User: IscR, a bacterial transcription factor that senses iron-sulfur clusters, has a tyrosine ringed by leucine, isoleucine and methionine on the surface where a small helical binder is meant to sit. What are the two chains?

Reply: Here they are. Everything said below about structure or outcome comes from a model's prediction; nothing was measured in the laboratory.

Target, IscR: MRLTSKGRYAVRAMLDLTTHSNGNPVRLQEISERQNISLHYLEQLFRKLRNGQAVKSVRGPGGGYVLARSMEEITIKDVLECVGENINPAKDILGTEAEQASTVEFHLSKNYFQNLGFIMSEYLTTTSLGDLVRKSGEVESEVRGEEASNEQATQTVEAVTQNTSNESAFSEYASGIRSGLGEINQ

Starting binder: DDEDDEGMTAEEIMAKTWRYFDRALKAMKKMAKYERKAAEGDEDAKISEEDMEEFKQAREDLYKLIN

Here is the predicted structure of the unmutated complex.
Amino acid sequence: MRLTSKGRYAVRAMLDLTTHSNGNPVRLQEISERQNISLHYLEQLFRKLRNGQAVKSVRGPGGGYVLARSMEEITIKDVLECVGENINPAKDILGTEAEQASTVEFHLSKNYFQNLGFIMSEYLTTTSLGDLVRKSGEVESEVRGEEASNEQATQTVEAVTQNTSNESAFSEYASGIRSGLGEINQ
Amino acid sequence: DDEDDEGMTAEEIMAKTWRYFDRALKAMKKMAKYERKAAEGDEDAKISEEDMEEFKQAREDLYKLIN
Repeated sequence: MRLTSKGRYAVRAMLDLTTHSNGNPVRLQEISERQNISLHYLEQLFRKLRNGQAVKSVRGPGGGYVLARSMEEITIKDVLECVGENINPAKDILGTEAEQASTVEFHLSKNYFQNLGFIMSEYLTTTSLGDLVRKSGEVESEVRGEEASNEQATQTVEAVTQNTSNESAFSEYASGIRSGLGEINQ
Repeated sequence: DDEDDEGMTAEEIMAKTWRYFDRALKAMKKMAKYERKAAEGDEDAKISEEDMEEFKQAREDLYKLIN
């Protein structure tokens, strides 16, 4: 996963838009002032966000930008992908695809990194702008249905995390690496 | 620490999330180095207690995001 300043700025700008829209368009100059992001840079980000159908422009007096879809339908992953960010942590750490590693190293690394990478990817994929606004207490009450859906996704990730949070499984994996002959029998 | 999000804006919650992600990615890179050394036949390659604890802490921090 590569989390550059571009992706983080895009998410901050989208959260600012979401929290300050209140049903009305928000000007990029307002976001620029609140978030301390240059107006020119925001124009570049919002061109990409518009092309990826995360926002729409509104012309005329009182114009600006609005979300193109409900805040519950726009995930953090969606925002990152609009601006061209890569969210694959295994690729970032292992270089090219994990199959460059030896067969034994690939299987050991796959289980280990895929678990942490899976948690990060699931968070980005299942967390909407609306989820973050509700968690902050800035949300209207009528979005409760979306919260229930997120609870199910969180429970799924928790089950996967429970499997990898077992200390003995990790310690056993690390010991297997050191044992030499034992690693072939894994 | 479960109530760390209380009073935080959506932007602040996400900034905390990025810090946990950064810690996890750093720990994964260190573990990958130990695995490469072991795969190359260095049987003296041992993860330090400090690096192991860093990994455990990063795992716990990520776990908190989904709870």

That tyrosine is target Tyr123. In the modelled starting complex, the binder's first helix lies along the site, with Thr17 and Phe21 against Tyr123, Met28 and Met31 against target Phe113, and Asp22 paired in charge with target Arg8. The second helix adds Phe55, Leu62 and Ile66. This design is the first baseline.

User: Take a mutant with two replacements in the second helix, p.Lys56Arg and p.Ile66Gln. How does it do?

Reply: Predicted binding is improved, so both replacements are carried forward. Position 56 touches nothing on the target before or after. Ile66 packed on target Ile119, Val157 and Thr161; Gln66 only grazes Ile119, Glu122 and Tyr123. The binder also settles differently. Losing contacts doesn't explain a gain, though glutamine may simply be more at ease at a partly exposed edge.

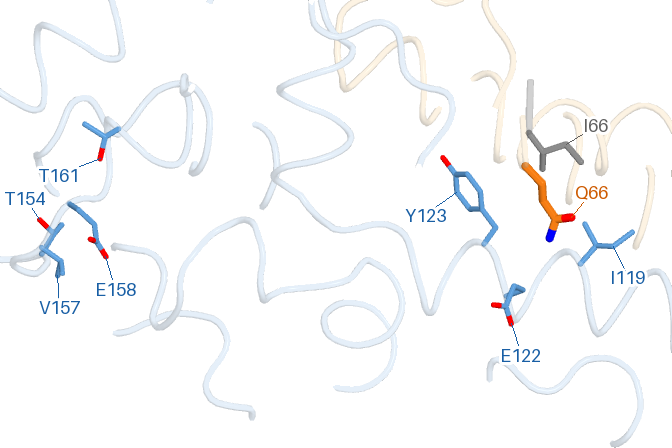
Binder p.Ile66Gln, with the old side chain gray, the new one orange and target residues, including Ile119, Glu122 and Tyr123, blue. Each close-up shows one of several predicted models, with close polar atoms joined by dashes; a bond that most other predictions lack is treated as absent in the text.

User: On that baseline, what do p.Ala10Val and p.Thr17Glu do, both in the first helix?

Reply: Predicted binding is greatly reduced, and the baseline stays. Ala10 packed on target Leu15 and Leu132. Val10 keeps Leu15, trades Leu132 for Ser136 and Glu138, and gains a backbone hydrogen bond to Glu138. Glu17 keeps Thr17's packing and hydrogen bond with Tyr123 and adds a salt bridge with target Lys135. These contacts look richer, so they don't account for the drop, and the pair can't be separated.

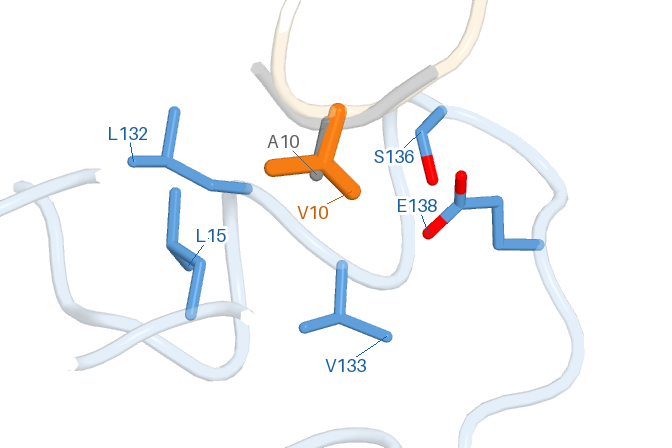
Binder p.Ala10Val, with target Leu15, Leu132, Ser136 and Glu138.

User: And aromatic rings on both helices, p.Met14Phe and p.Leu62Tyr?

Reply: This mutant also has greatly reduced predicted binding, and it is set aside. Met14 touched target Val11, Leu15 and Leu132; Phe14 swaps Leu15 for Ile76. Leu62 packed on target Leu116, Ile119 and Met120, of which Tyr62 keeps only Ile119. Thr17 loses its hydrogen bond to Tyr123 as well. Perhaps stiff rings fit these nonpolar spots less easily than the original side chains.

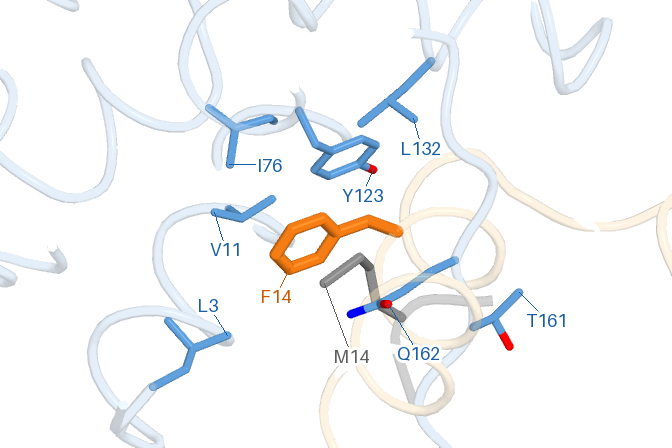
Binder p.Met14Phe, with target Val11, Ile76, Tyr123 and Leu132.

User: What about p.Glu11Gln in the first helix with p.Ala58Met in the second?

Reply: Reduced predicted binding, so the baseline is kept. Glu11 made a salt bridge with target Arg12; Gln11 packs on Arg12, Leu15 and Gln35 instead. Met58 packs on target Leu116, which Ala58 merely brushed, but Phe55 lets go of that same leucine. Met58 may be competing with Phe55 for the spot, though neither replacement was tested alone.

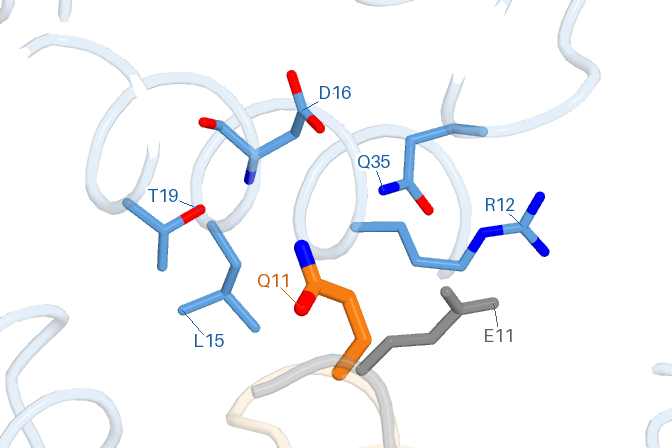
Binder p.Glu11Gln, with target Arg12, Leu15 and Gln35.

User: Now p.Ile47Lys, in the loop between the helices, and p.Leu62Met?

Reply: Predicted binding is essentially unchanged, and the baseline stays as it was. Ile47 skimmed target Glu105, while Lys47 hydrogen-bonds to target Tyr112. Met62 holds the same three residues as Leu62: Leu116, Ile119 and Met120. Methionine is nonpolar and close to leucine in size, which probably makes it a mild swap here.

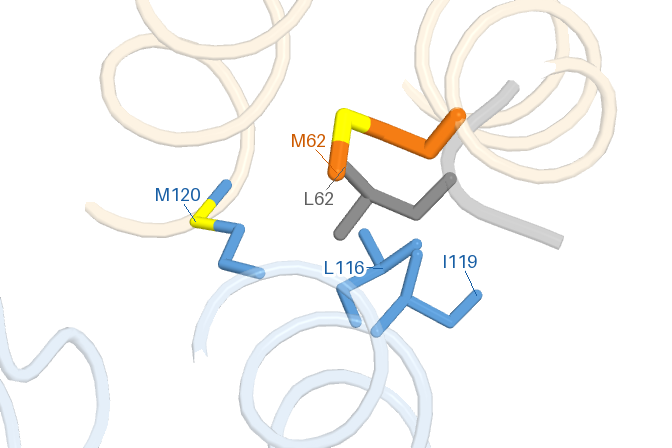
Binder p.Leu62Met, with target Leu116, Ile119 and Met120.

User: Does a greasier side chain suit the tyrosine? Consider p.Thr17Leu, along with p.Glu6His near the binder's start.

Reply: Predicted binding is reduced, and neither replacement is kept. Position 6 has no steady target contact either way. Leu17 still packs on Tyr123 but can't make the hydrogen bond that Thr17 made. That loss may contribute, but the binder also shifts, and Ala10 and Phe21 lose contacts with target Leu132 and Met1.

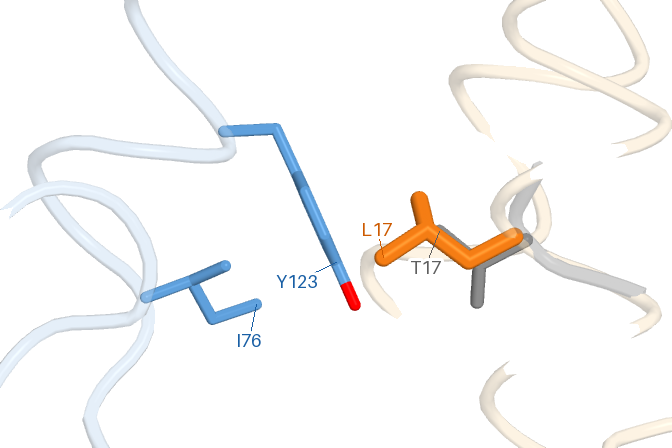
Binder p.Thr17Leu, with target Ile76 and Tyr123.

User: Phenylalanine in both helices, then: p.Ala32Phe and p.Leu62Phe?

Reply: Much worse: predicted binding is greatly reduced, and the baseline stands. Ala32 packed on target Phe113; Phe32 leaves it for Ile93. Phe62 loses Leu116, keeps Ile119 and Met120, and reaches Tyr123. Elsewhere, Met14 gives up Leu132 and Phe21 gives up Met1 and Leu3. A ring in place of a small alanine may push the helix out of position.

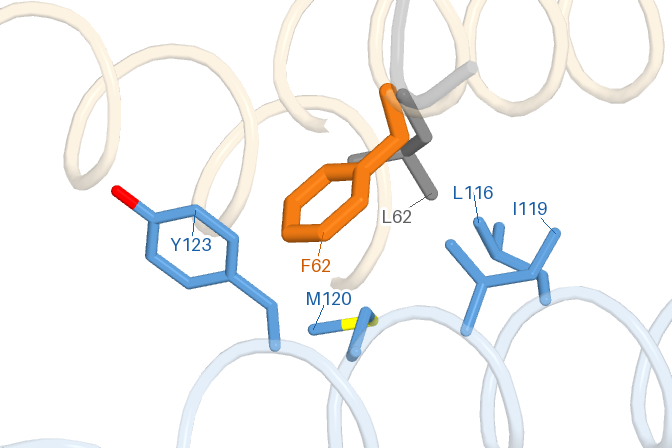
Binder p.Leu62Phe, with target Leu116, Ile119, Met120 and Tyr123.

User: What follows from p.Met8Thr, in the leading loop, and p.Glu35Met, late in the first helix?

Reply: Predicted binding is improved, and this mutant becomes the baseline. Met8 barely reached target Ser136, and Thr8 reaches nothing. Glu35 packed on target Phe106 and Phe113; Met35 holds both and adds Ser109 and Lys110. A long, uncharged, flexible side chain plausibly suits the two phenylalanines better than a carboxylate, though the two replacements came together.

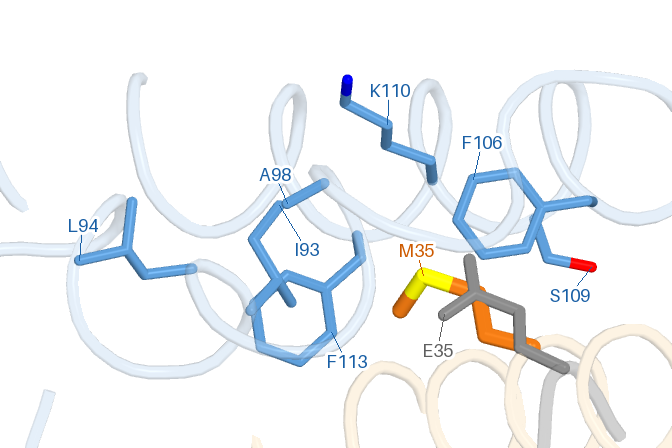
Binder p.Glu35Met, with target Phe106, Ser109, Lys110 and Phe113.

User: Could glutamines replace two methionines of the first helix, p.Met28Gln and p.Met31Gln?

Reply: Predicted binding is reduced, so the methionines remain. Met28 packed on target Phe113, Leu116, Gly117 and Met120; Gln28 keeps Leu116 alone. Met31 covered Ser109, Tyr112 and Phe113; Gln31 keeps only Phe113. Met52 and Phe55 lose Tyr112 too. Polar amides are probably a poor match for this largely nonpolar surface.

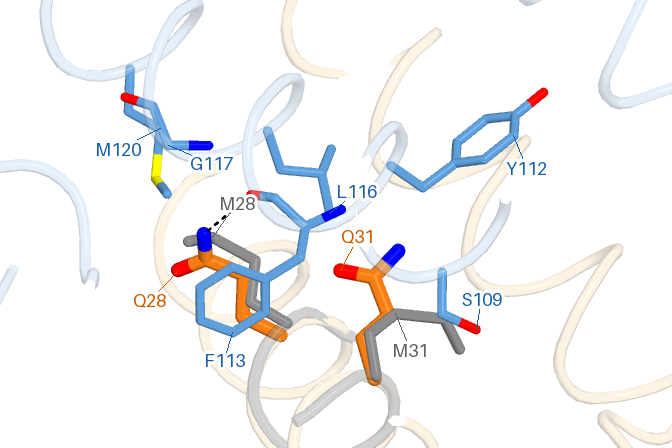
Binder p.Met28Gln and p.Met31Gln, with target Ser109, Tyr112, Phe113, Leu116, Gly117 and Met120.

User: Next, p.Asp5Asn in the leading loop and p.Glu11Pro at the start of the first helix?

Reply: Improved predicted binding, and both replacements join the baseline. Position 5 has no steady contact before or after. Glu11 only grazed target Gln35 in this baseline, whereas Pro11 packs on Arg12. Proline is usually tolerated in a helix's first turn, which may be why it does no harm; the contacts say little about where the gain arises.

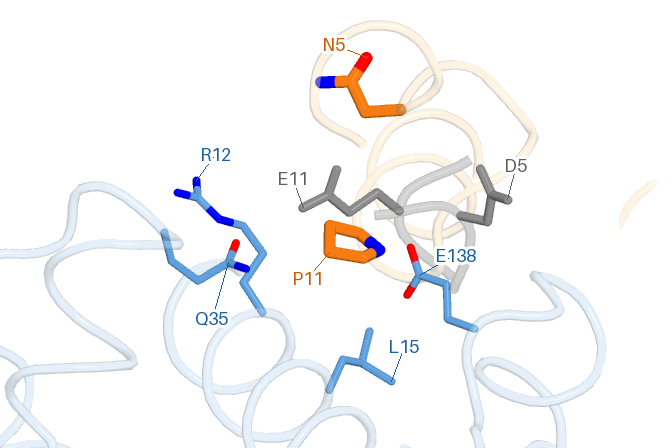
Binder p.Glu11Pro and p.Asp5Asn, with target Arg12, Leu15, Gln35 and Glu138.

User: And p.Thr9Ser, just before the first helix, with p.Ala32Leu?

Reply: Predicted binding is greatly reduced, and the baseline doesn't move. Thr9 packed on target Glu138; Ser9 just touches Ser136. Leu32 gathers more than Ala32 did, adding target Ile93, Leu94 and Phe106 to Phe113. Yet Met14 loses Val11, Ala24 loses Met120 and Met28 loses Pro89. The bulkier leucine may gain locally by disturbing the rest of the helix.

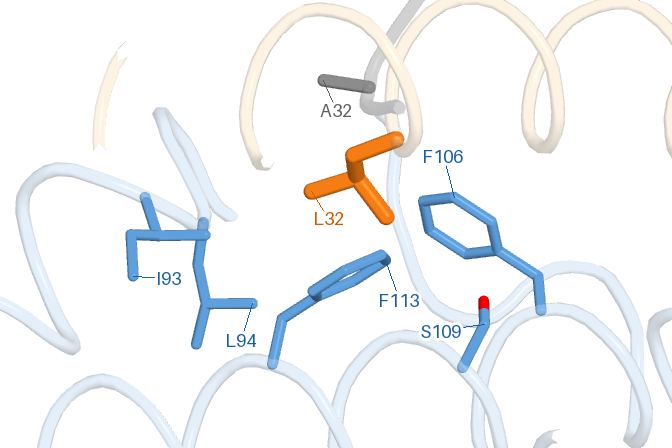
Binder p.Ala32Leu, with target Ile93, Leu94, Phe106 and Phe113.

User: What if p.Ala32Leu is paired with p.Met35Gln instead?

Reply: Predicted binding is reduced, and the baseline keeps Ala32 and Met35. Leu32 packs only on Phe113, as Ala32 did. Gln35 retains target Phe106 but loses Ser109, Lys110 and Phe113, along with the backbone hydrogen bond to Ser109. A polar amide is likely a weaker partner for the phenylalanines, though Leu32 could share the blame.

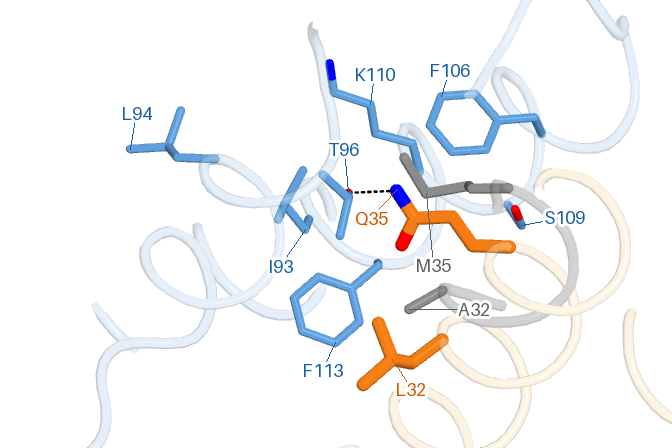
Binder p.Met35Gln and p.Ala32Leu, with target Phe106, Ser109, Lys110 and Phe113.

User: Phe21 faces Tyr123. How does p.Phe21Tyr fare, together with p.Thr9His?

Reply: Predicted binding is greatly reduced, and the mutant is dropped. Tyr21 keeps target Met120, Tyr123 and Leu124 and hydrogen-bonds to the backbone of Met120, but loses Leu3. His9 leaves Glu138 for Gln35 and Asn36, while Ala10 loses Leu15 and Leu132. The added hydroxyl may sit poorly among nonpolar neighbors, but His9 could be equally responsible.

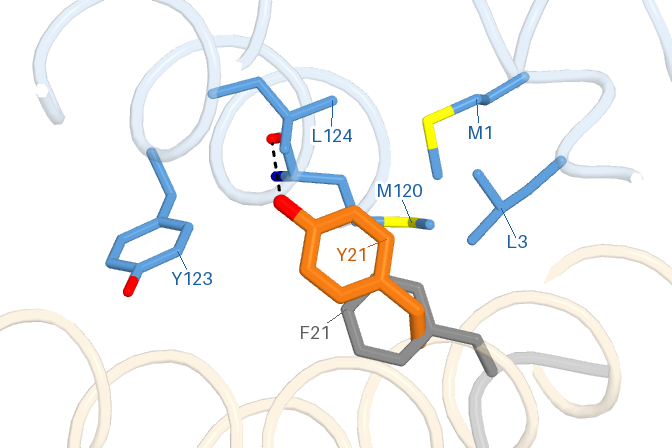
Binder p.Phe21Tyr, with target Leu3, Met120, Tyr123 and Leu124.

User: Try two gentler replacements in the first helix, p.Ala27Ser and p.Arg36His?

Reply: Predicted binding is reduced, leaving the baseline in place. Ala27 barely met target Leu116; Ser27 packs on and hydrogen-bonds to Tyr112. Arg36 grazed Ile93 and Glu99, and His36 grazes Glu97. Meanwhile Met28 loses Pro89 and Gly117, and Met14 loses Leu132. The new hydrogen bond may not repay those nonpolar losses.

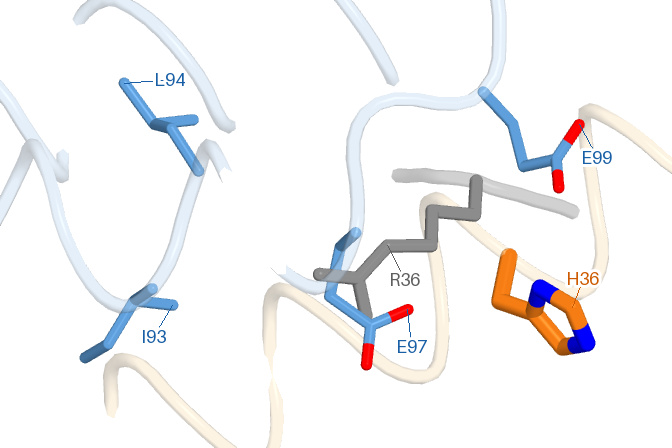
Binder p.Arg36His, with target Ile93, Glu97 and Glu99.

User: What happens with p.Met28Phe and p.Met35Asp?

Reply: This one falls far: predicted binding is greatly reduced, and both methionines stay. Phe28 keeps target Ile93 and Phe113 but drops Pro89, Leu116 and Gly117. Asp35 hydrogen-bonds to Ser109 and Tyr173, yet loses Lys110 and Phe113 and lies against Glu105. Two like charges side by side probably repel, though Phe28 may also contribute.

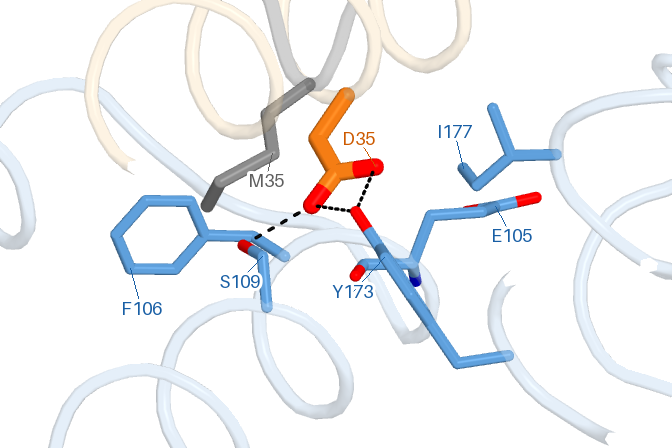
Binder p.Met35Asp, with target Glu105, Phe106, Ser109 and Tyr173.

User: And p.Met31Phe with p.Leu62Met?

Reply: Predicted binding is reduced, and the baseline is retained. Phe31 touches the same target residues as Met31: Ser109, Tyr112 and Phe113. Met62 gives up Ile119 and picks up Leu116 and Tyr123. Met35 loses its backbone hydrogen bond to Ser109. The earlier mutant carrying p.Leu62Met was neutral, which hints at Phe31 without proving it, since the partner and baseline both differed.

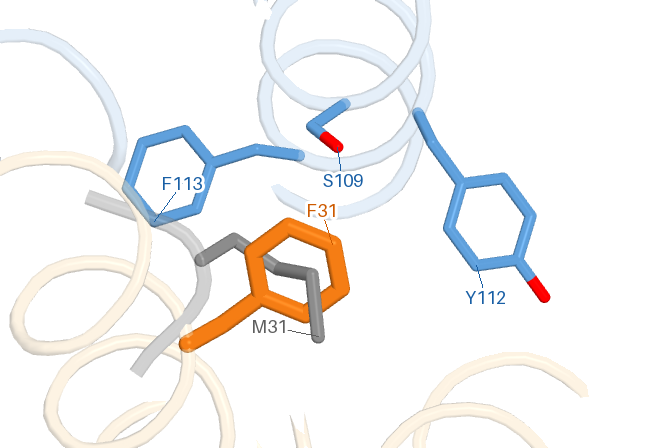
Binder p.Met31Phe, with target Ser109, Tyr112 and Phe113.

User: If position 35 likes a nonpolar side chain, what does p.Met35Leu do, alongside p.Tyr63Phe?

Reply: Predicted binding is greatly reduced, so Met35 and Tyr63 remain. Leu35 keeps target Phe113 and finds Ile177, but loses Phe106, Ser109, Lys110 and the backbone hydrogen bond. Phe63 still packs on Ile119, as Tyr63 did. Leucine is shorter than methionine, so reach may matter here as much as being nonpolar.

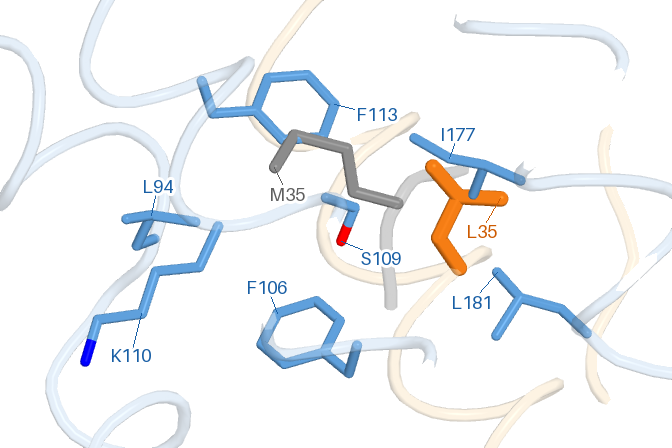
Binder p.Met35Leu, with target Phe106, Ser109, Lys110, Phe113 and Ile177.

User: What about p.Ala32Thr and p.Tyr34Leu, near the end of the first helix?

Reply: Predicted binding is greatly reduced, and the baseline is unchanged. Thr32 packs on Phe113 just as Ala32 did, and Tyr34's faint touch on target Ser109 disappears with Leu34. Further off, Trp18 loses Leu80, and Met28 loses Pro89 and Gly117. The local contacts don't explain so large a fall; threonine's lower helix preference is one possibility.

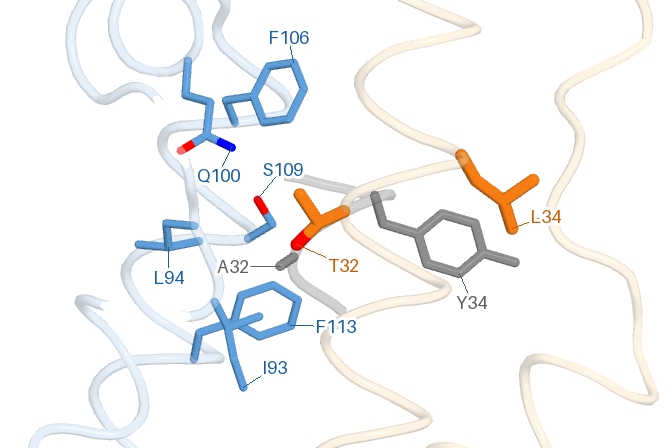
Binder p.Ala32Thr and p.Tyr34Leu, with target Phe106, Ser109 and Phe113.

User: Which design is best overall, then?

Reply: The baseline holding p.Lys56Arg, p.Ile66Gln, p.Met8Thr, p.Glu35Met, p.Asp5Asn and p.Glu11Pro. Its predicted binding is greatly improved over the starting design.

Final binder: DDEDNEGTTAPEIMAKTWRYFDRALKAMKKMAKYMRKAAEGDEDAKISEEDMEEFRQAREDLYKLQN

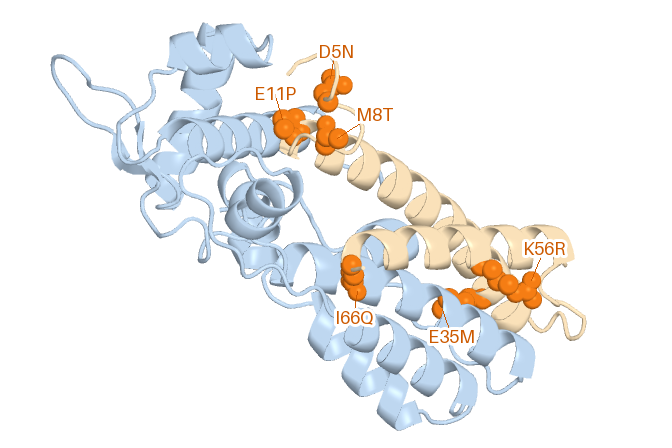
The whole final complex, with the target pale blue, the binder pale orange and the side chains that differ from the start as orange spheres.

User: So what does this target want from a binder?

Reply: The predictions favor a first helix that lays a mostly nonpolar face along the site. Met14 covers target Val11, Leu15 and Leu132, Phe21 sits by Leu3, Met120 and Tyr123, and Met28 and Met31 cover the ground around Phe113. Every replacement tried at these positions came with reduced predicted binding, whether polar or aromatic, though always in company.

Position 35 is the clearest case. It appears to want a long, flexible, nonpolar side chain: methionine came with a gain, while glutamine, aspartate and leucine all came with losses. Position 32, packed against Phe113, seems to want alanine, since phenylalanine, leucine and threonine each accompanied a drop. Thr17 pairs packing with a hydrogen bond to Tyr123, and neither glutamate nor leucine did better there.

In the second helix, Leu62 supports the site through Ile119 and Met120. Methionine there was neutral once and part of a poorer mutant once; the aromatic replacements came with large losses. The edges are more forgiving: Gln66 and Pro11 both arrived in improved mutants.

What to avoid, on these predictions, is bulk at position 32, charge or a shorter side chain at position 35, and trust in a single new hydrogen bond or salt bridge when the nonpolar packing around it slips. Because replacements were tested in pairs, each of these lessons is a lead to test singly, and whether any of these designs truly binds is still unknown.